# Designing a minibinder for Lisr_2582

The target is the UPF0235 protein Lisr_2582, from Legionellales.

Target sequence: MSSQADNDWYKILTDGIELFLYIKPGSKKNEIIGLHAGKLKIKVNSPPQEGKANKVLIKFLSSKCNIPRSRFILRKGENSRIKTLFIHCEPRQIFSALKKDLLNL

Starting binder sequence: MRYVREAKEIIERLLKLPEKDSEILFFILKLEAFLEVAAESSPEERKKLRKKFKRYVEKNAERIMKKALELGEEKRFELLKEAIEVIEKFIAQ

Predicted starting complex, target first:
Amino acid sequence: MSSQADNDWYKILTDGIELFLYIKPGSKKNEIIGLHAGKLKIKVNSPPQEGKANKVLIKFLSSKCNIPRSRFILRKGENSRIKTLFIHCEPRQIFSALKKDLLNL
Amino acid sequence: MRYVREAKEIIERLLKLPEKDSEILFFILKLEAFLEVAAESSPEERKKLRKKFKRYVEKNAERIMKKALELGEEKRFELLKEAIEVIEKFIAQ
């Protein structure tokens, strides 16, 4: 398990957390599967077409973390597999929801 | 059970302090993740968590503890030390 990149996939801000993601569309299910070049790698069940992966990604994370979709802001990477996603939340909410995923990174 | 409650209390005290350093905050939240997952785990799963926890602490704790002292956060330093010790005792059960 790579410990060198443990802190590269997020940035904690005053009003929330930024996630730095590598997105793999075209998968059969949504799941967090590890790190890719220091980014949180997430498979999404969506076609690779513009915007479709973004909606599936946000819906997946919103449900997993129990945070309304309106709190999610895609800051970079709308048309890229490499994305920056900001979430208006207490960072503890994300880390608690992802606690098992965190121990596998 | 006593160690889990004790560790949770220490983590709550840590999180109530004004948080200024994202690396220290991540360390605290990672400790919490270890505690919560270990508390929900079978004996076999907890054995694997012991090894992961020991490795994580060995890699990171000295740097984080030193950073807390360099920032003048002596209370945070002491609470981090206590949290690590109590969680280690719990996971070693």

All structures and binding effects described here are computed, so they are plausible estimates rather than measurements.

## Trial 1: S22L

Q: What does S22L do in the binder's second helix?

A: It ranks far worse, so the starting design remains the template. Ser22 rests against the target's Ile12. Leucine also reaches the target's Pro91, but the binder shifts, and despite some new contacts, its Glu12 and Glu32 lose their salt bridges to the target's Arg92. The larger side chain may not fit this arrangement.

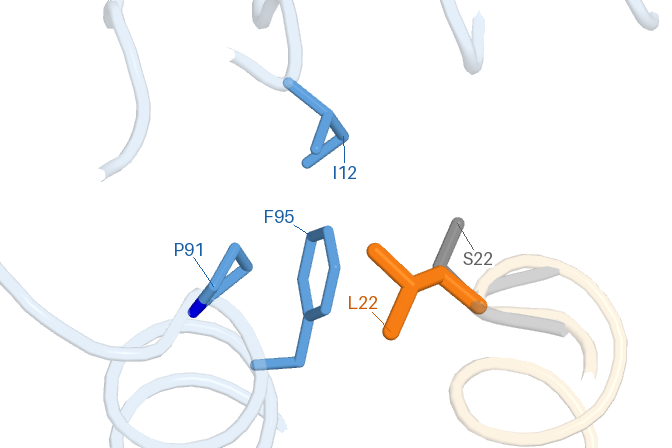
S22L near the target's Ile12, Pro91 and Phe95, with the old binder laid onto the new pose (old side chain gray, new orange, target blue). Here and below, any dashes link polar atoms that lie close in one sampled model; the discussion ignores those that don't recur across predictions.

## Trial 2: F34M

Q: How does F34M, also in helix 2, fare?

A: It underperforms in silico and is dropped. Both side chains touch the target's Leu103, so the contacts offer no explanation. A rigid ring may cover that leucine better than flexible methionine.

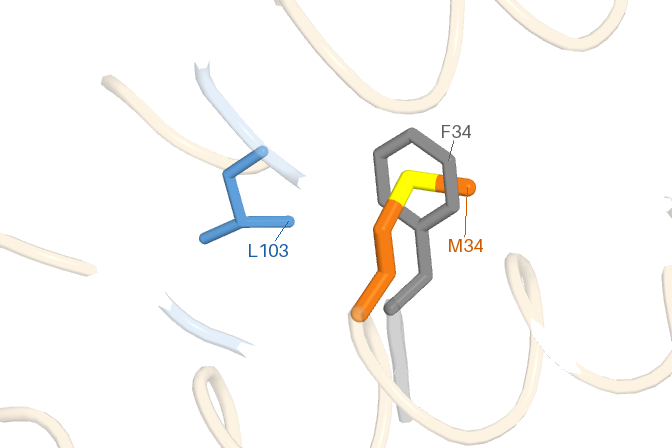
F34M beside the target's Leu103.

## Trial 3: F26H

Q: What follows from F26H, along the same helix?

A: The design ranks better and becomes the template. Phe26 lies against the target's Tyr10 and Phe95. Histidine keeps both contacts, reaches the target's Ile12 and hydrogen-bonds to Tyr10. A smaller, polar ring probably suits a site where a tyrosine borders nonpolar residues. Elsewhere, the binder gains contacts with the target's Pro91, Phe95 and Leu105, while its Glu36 loses a salt bridge and its Lys52 a hydrogen bond.

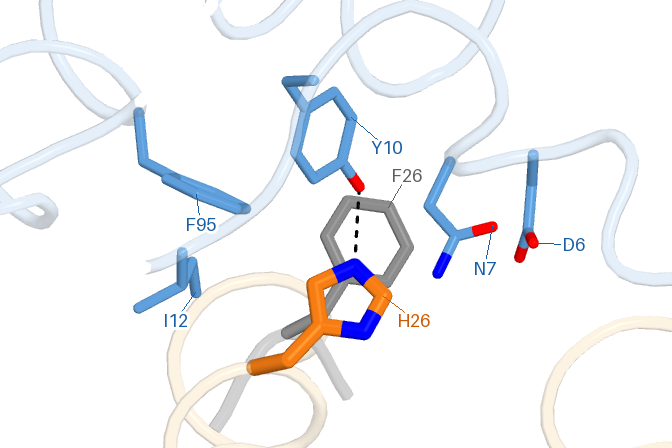
F26H with the target's Asp6, Asn7, Tyr10, Ile12 and Phe95.

## Trial 4: E19Q

Q: What is the effect of E19Q, in the loop before helix 2?

A: The ranking is essentially unchanged, and the template stays. Neither side chain makes lasting contact with the target, which may be why removing the charge matters little.

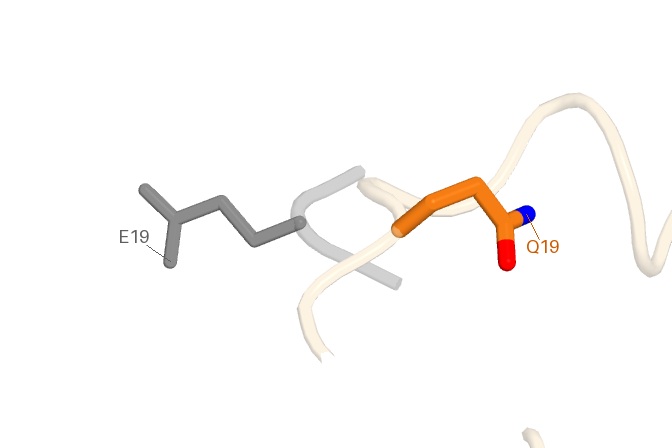
E19Q, with no target residue near enough to draw.

## Trial 5: K30Q and E40R

Q: How do K30Q and E40R work together in helix 2?

A: The pair ranks worse and is discarded. Lys30 forms a salt bridge with the target's Asp6, touches its Phe95 and hydrogen-bonds to its Leu102 backbone. Glutamine instead bonds to the target's Lys99 backbone and leans on Leu102. Glu40 pairs with Lys99, whereas the like-charged arginine finds no partner. The binder also moves, breaking the hydrogen bond from its His26. Lost charge pairing is a plausible cause, but neither mutation can be singled out.

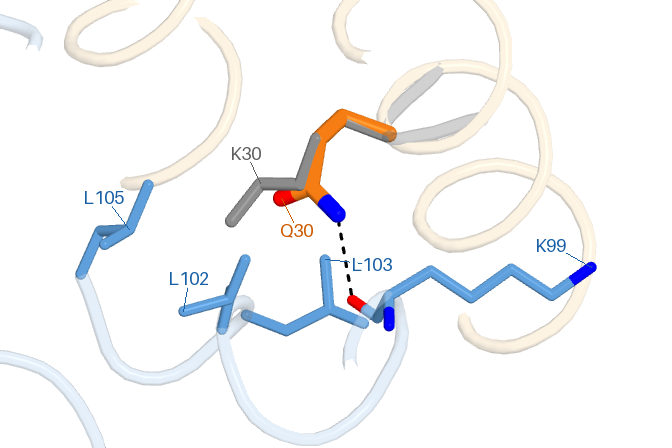
K30Q near the target's Lys99, Leu102, Leu103 and Leu105, with the old binder laid onto the new pose.

## Trial 6: K30F

Q: What happens with K30F?

A: It underperforms the template, so Lys30 stays. The ring nestles against the target's Phe95, Leu102 and Leu103, but cannot reproduce lysine's salt bridge or hydrogen bond. Extra nonpolar contact apparently does not replace a charged tip here.

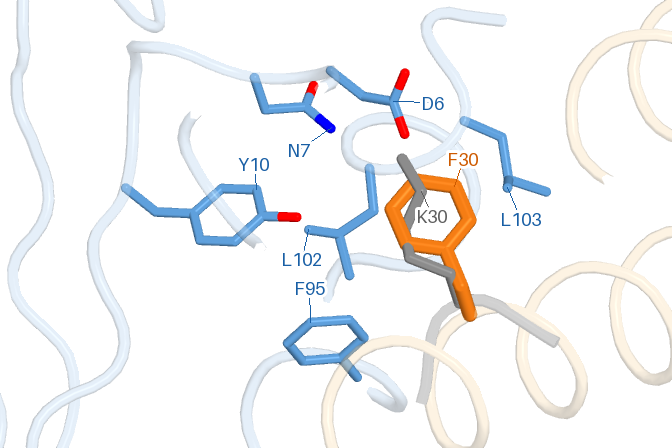
K30F among the target's Asp6, Asn7, Tyr10, Phe95, Leu102 and Leu103.

## Trial 7: E12K and F90Y

Q: What about E12K in helix 1 with F90Y in helix 4?

A: This variant ranks worse and is set aside. Reversing the charge of the binder's Glu12 removes its salt bridge to the target's Arg92. Position 90 stays out of the interface with either ring. The lost bridge is the likelier cause, though F90Y could affect the binder's fold.

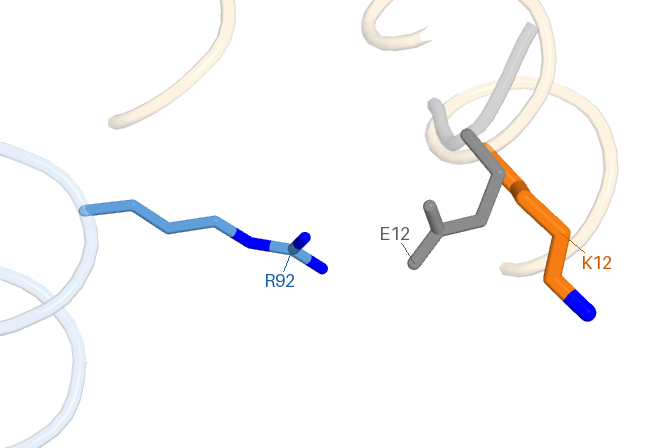
E12K near the target's Arg92.

## Trial 8: V37D and K59Q

Q: Where do V37D in helix 2 and K59Q in helix 3 leave the design?

A: Ranking far worse, so neither is kept. Val37 sits against the target's Lys99, Lys100 and Leu103, while the binder's Lys59 has no regular partner on the target. The variant cannot be placed reliably. A charge at a packed position is the main suspect, but this trial cannot separate the mutations.

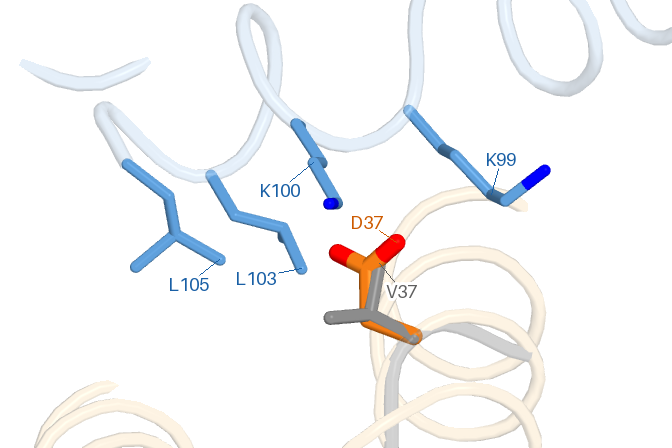
V37D near the target's Lys99, Lys100, Leu103 and Leu105, with the variant laid onto the earlier pose.

## Trial 9: E32D and V37F

Q: How do E32D and V37F compare with the template?

A: They underperform in silico and are dropped. The shorter Asp32 still pairs with the target's Arg92, and Phe37 keeps valine's contacts while adding the target's Leu105. The binder's Glu36 gains a hydrogen bond to the target's Ser96, but its Leu29 leaves the target's Pro91. These contacts do not clearly explain the result, and either mutation could be responsible.

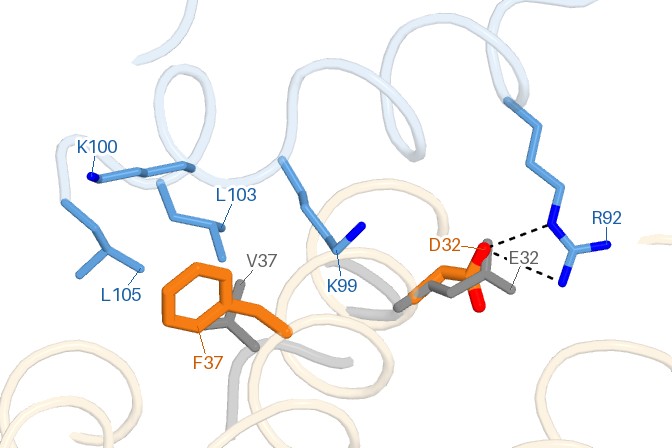
V37F and E32D with the target's Arg92, Lys99, Lys100, Leu103 and Leu105.

## Trial 10: M65I

Q: What does M65I do in helix 3?

A: It ranks about level with the template and is not adopted. Neither nonpolar residue holds a contact with the target. A salt bridge appears between the binder's Lys59 and the target's Asp6, without evident benefit.

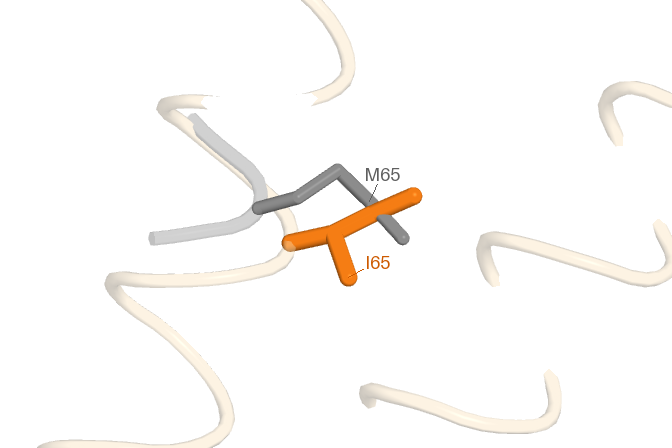
M65I, with no target residue close enough to show.

## Trial 11: E74K

Q: How does the charge reversal E74K fare in helix 4?

A: The ranking hardly moves, so the template stands. Neither side chain engages the target, which probably explains why either charge is tolerated.

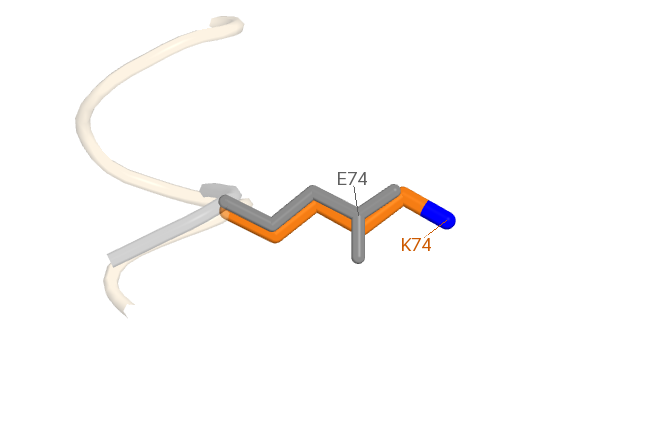
E74K, with no target residue in drawing range.

## Trial 12: V37D

Q: What does V37D do alone?

A: It ranks far worse and is discarded. Once more, no dependable binding arrangement emerges, so this mutation suffices for a drop like that in trial 8. The target's Lys99 and Lys100 might seem to invite an acid, but valine probably uses their hydrocarbon stems together with Leu103. Aspartate would be costly to bury there, and is also a poor helix former.

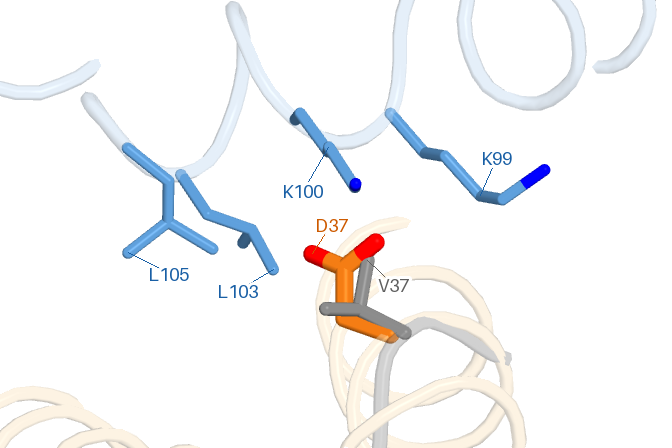
V37D by the target's Lys99, Lys100, Leu103 and Leu105, with the variant laid onto the earlier pose.

## Trial 13: E19Q and S22L

Q: What happens when E19Q and S22L are combined?

A: The pair outperforms the template in silico and replaces it. Gln19 still has no lasting target contact. Ser22 only grazes the target's Ile12, whereas leucine settles against Ile12, Leu13 and Thr14. Since E19Q alone was neutral on this template, the added packing probably drives the gain. S22L ranked far worse alongside Phe26 in trial 1, so His26 may be what lets leucine fit, although Gln19 could contribute.

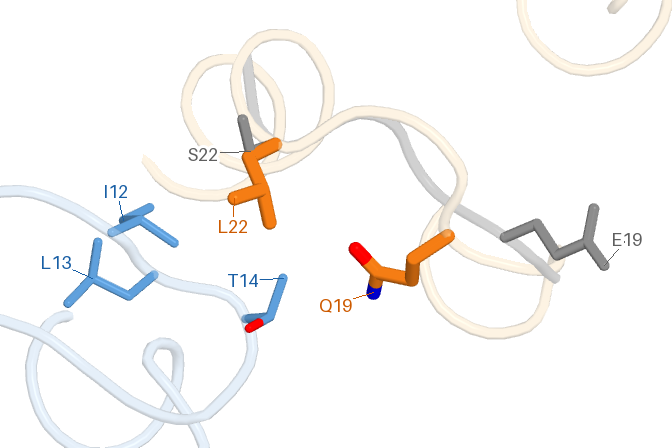
S22L and E19Q with the target's Ile12, Leu13 and Thr14.

## Trial 14: E32S and F34W

Q: What comes of E32S with F34W?

A: The ranking is worse, and neither is carried forward. Serine gives up Glu32's salt bridge to the target's Arg92, while tryptophan, like Phe34, touches only the target's Leu103. The binder's Glu36 gains contacts with the target's Ser96 and Lys99, but its Leu22 loses the target's Leu13. Either the missing charge or the bulkier ring could be at fault.

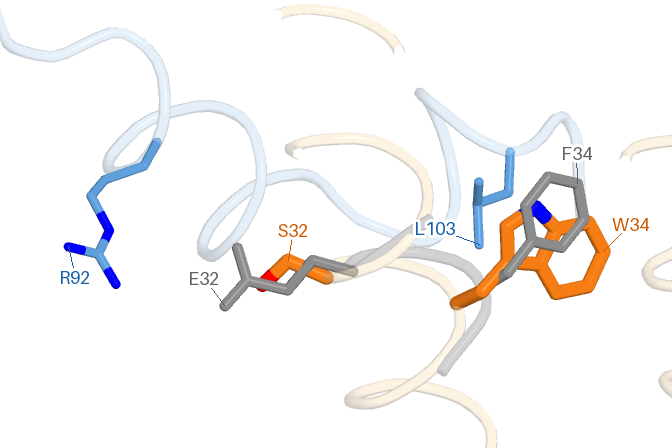
F34W and E32S with the target's Arg92 and Leu103.

## Trial 15: L29I

Q: How does L29I fare in the middle of helix 2?

A: It underperforms, so Leu29 stays. Both isomers touch the target's Pro91, Arg92 and Phe95, but with isoleucine the binder's His26 and Lys30 lose contact with Phe95. Branching closer to the backbone may disturb how the helix sits.

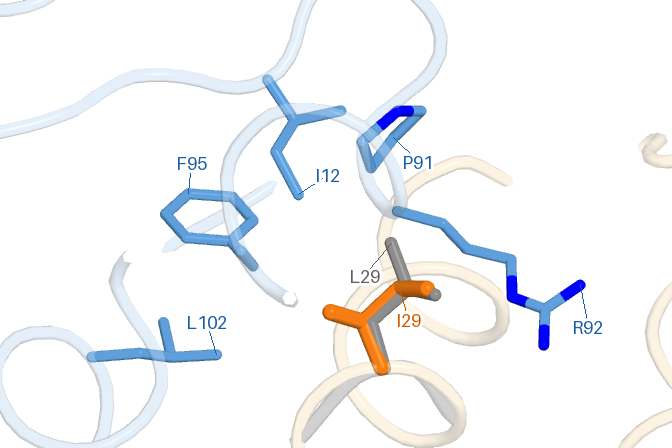
L29I among the target's Ile12, Pro91, Arg92, Phe95 and Leu102.

## Trial 16: E12D and L29E

Q: What is the result of E12D with L29E?

A: The variant ranks far worse and is dropped. The prediction gives no trustworthy placement, leaving the new contacts unknown. Aspartate shortens the side chain that pairs with the target's Arg92, while glutamate puts a charge where leucine meets the target's Pro91 and Phe95. The latter seems more disruptive, but neither is tested alone.

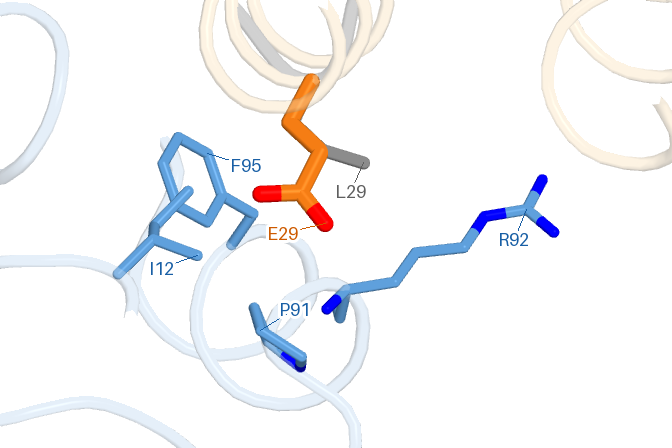
L29E near the target's Ile12, Pro91, Arg92 and Phe95, with the variant laid onto the earlier pose.

## What the target wants

The best design comes from trial 13 and carries E19Q, S22L and F26H. It ranks far better than the start, and its interface is predicted with confidence.

Final binder sequence: MRYVREAKEIIERLLKLPQKDLEILHFILKLEAFLEVAAESSPEERKKLRKKFKRYVEKNAERIMKKALELGEEKRFELLKEAIEVIEKFIAQ

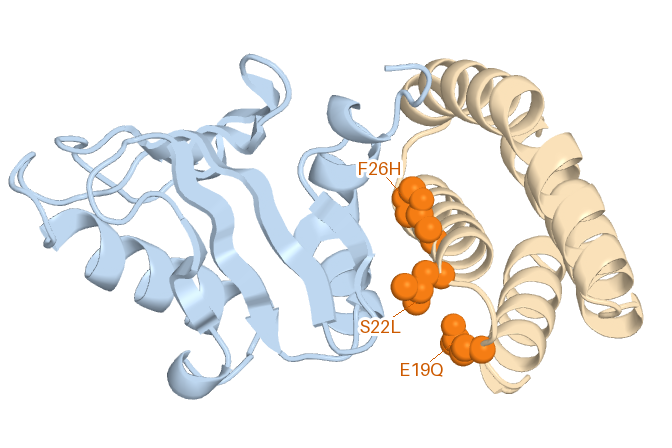
The final complex, with the target pale blue, the binder pale orange and the mutated side chains as orange spheres.

The predictions favor an interface carried by the binder's second helix. Position 26 suits histidine, which can both lie against and hydrogen-bond to the target's Tyr10. With His26 present, position 22 suits leucine, covering the target's Ile12, Leu13 and Thr14. Binder Leu29 fits the target's Pro91 and Phe95, while binder Phe34 and Val37 cover the target's Leu103.

Around this core, the predictions favor complementary polar groups: binder Glu12 and Glu32 for the target's Arg92, binder Glu40 for its Lys99, and binder Lys30 for its Leu102 backbone. The evidence for these acids comes only from paired mutations.

Choices to avoid are aspartate at binder position 37, probably an acid at 29, and Leu22 alongside Phe26. Even the conservative L29I and F34M rank worse, and touching more target residues does not guarantee stronger predicted binding.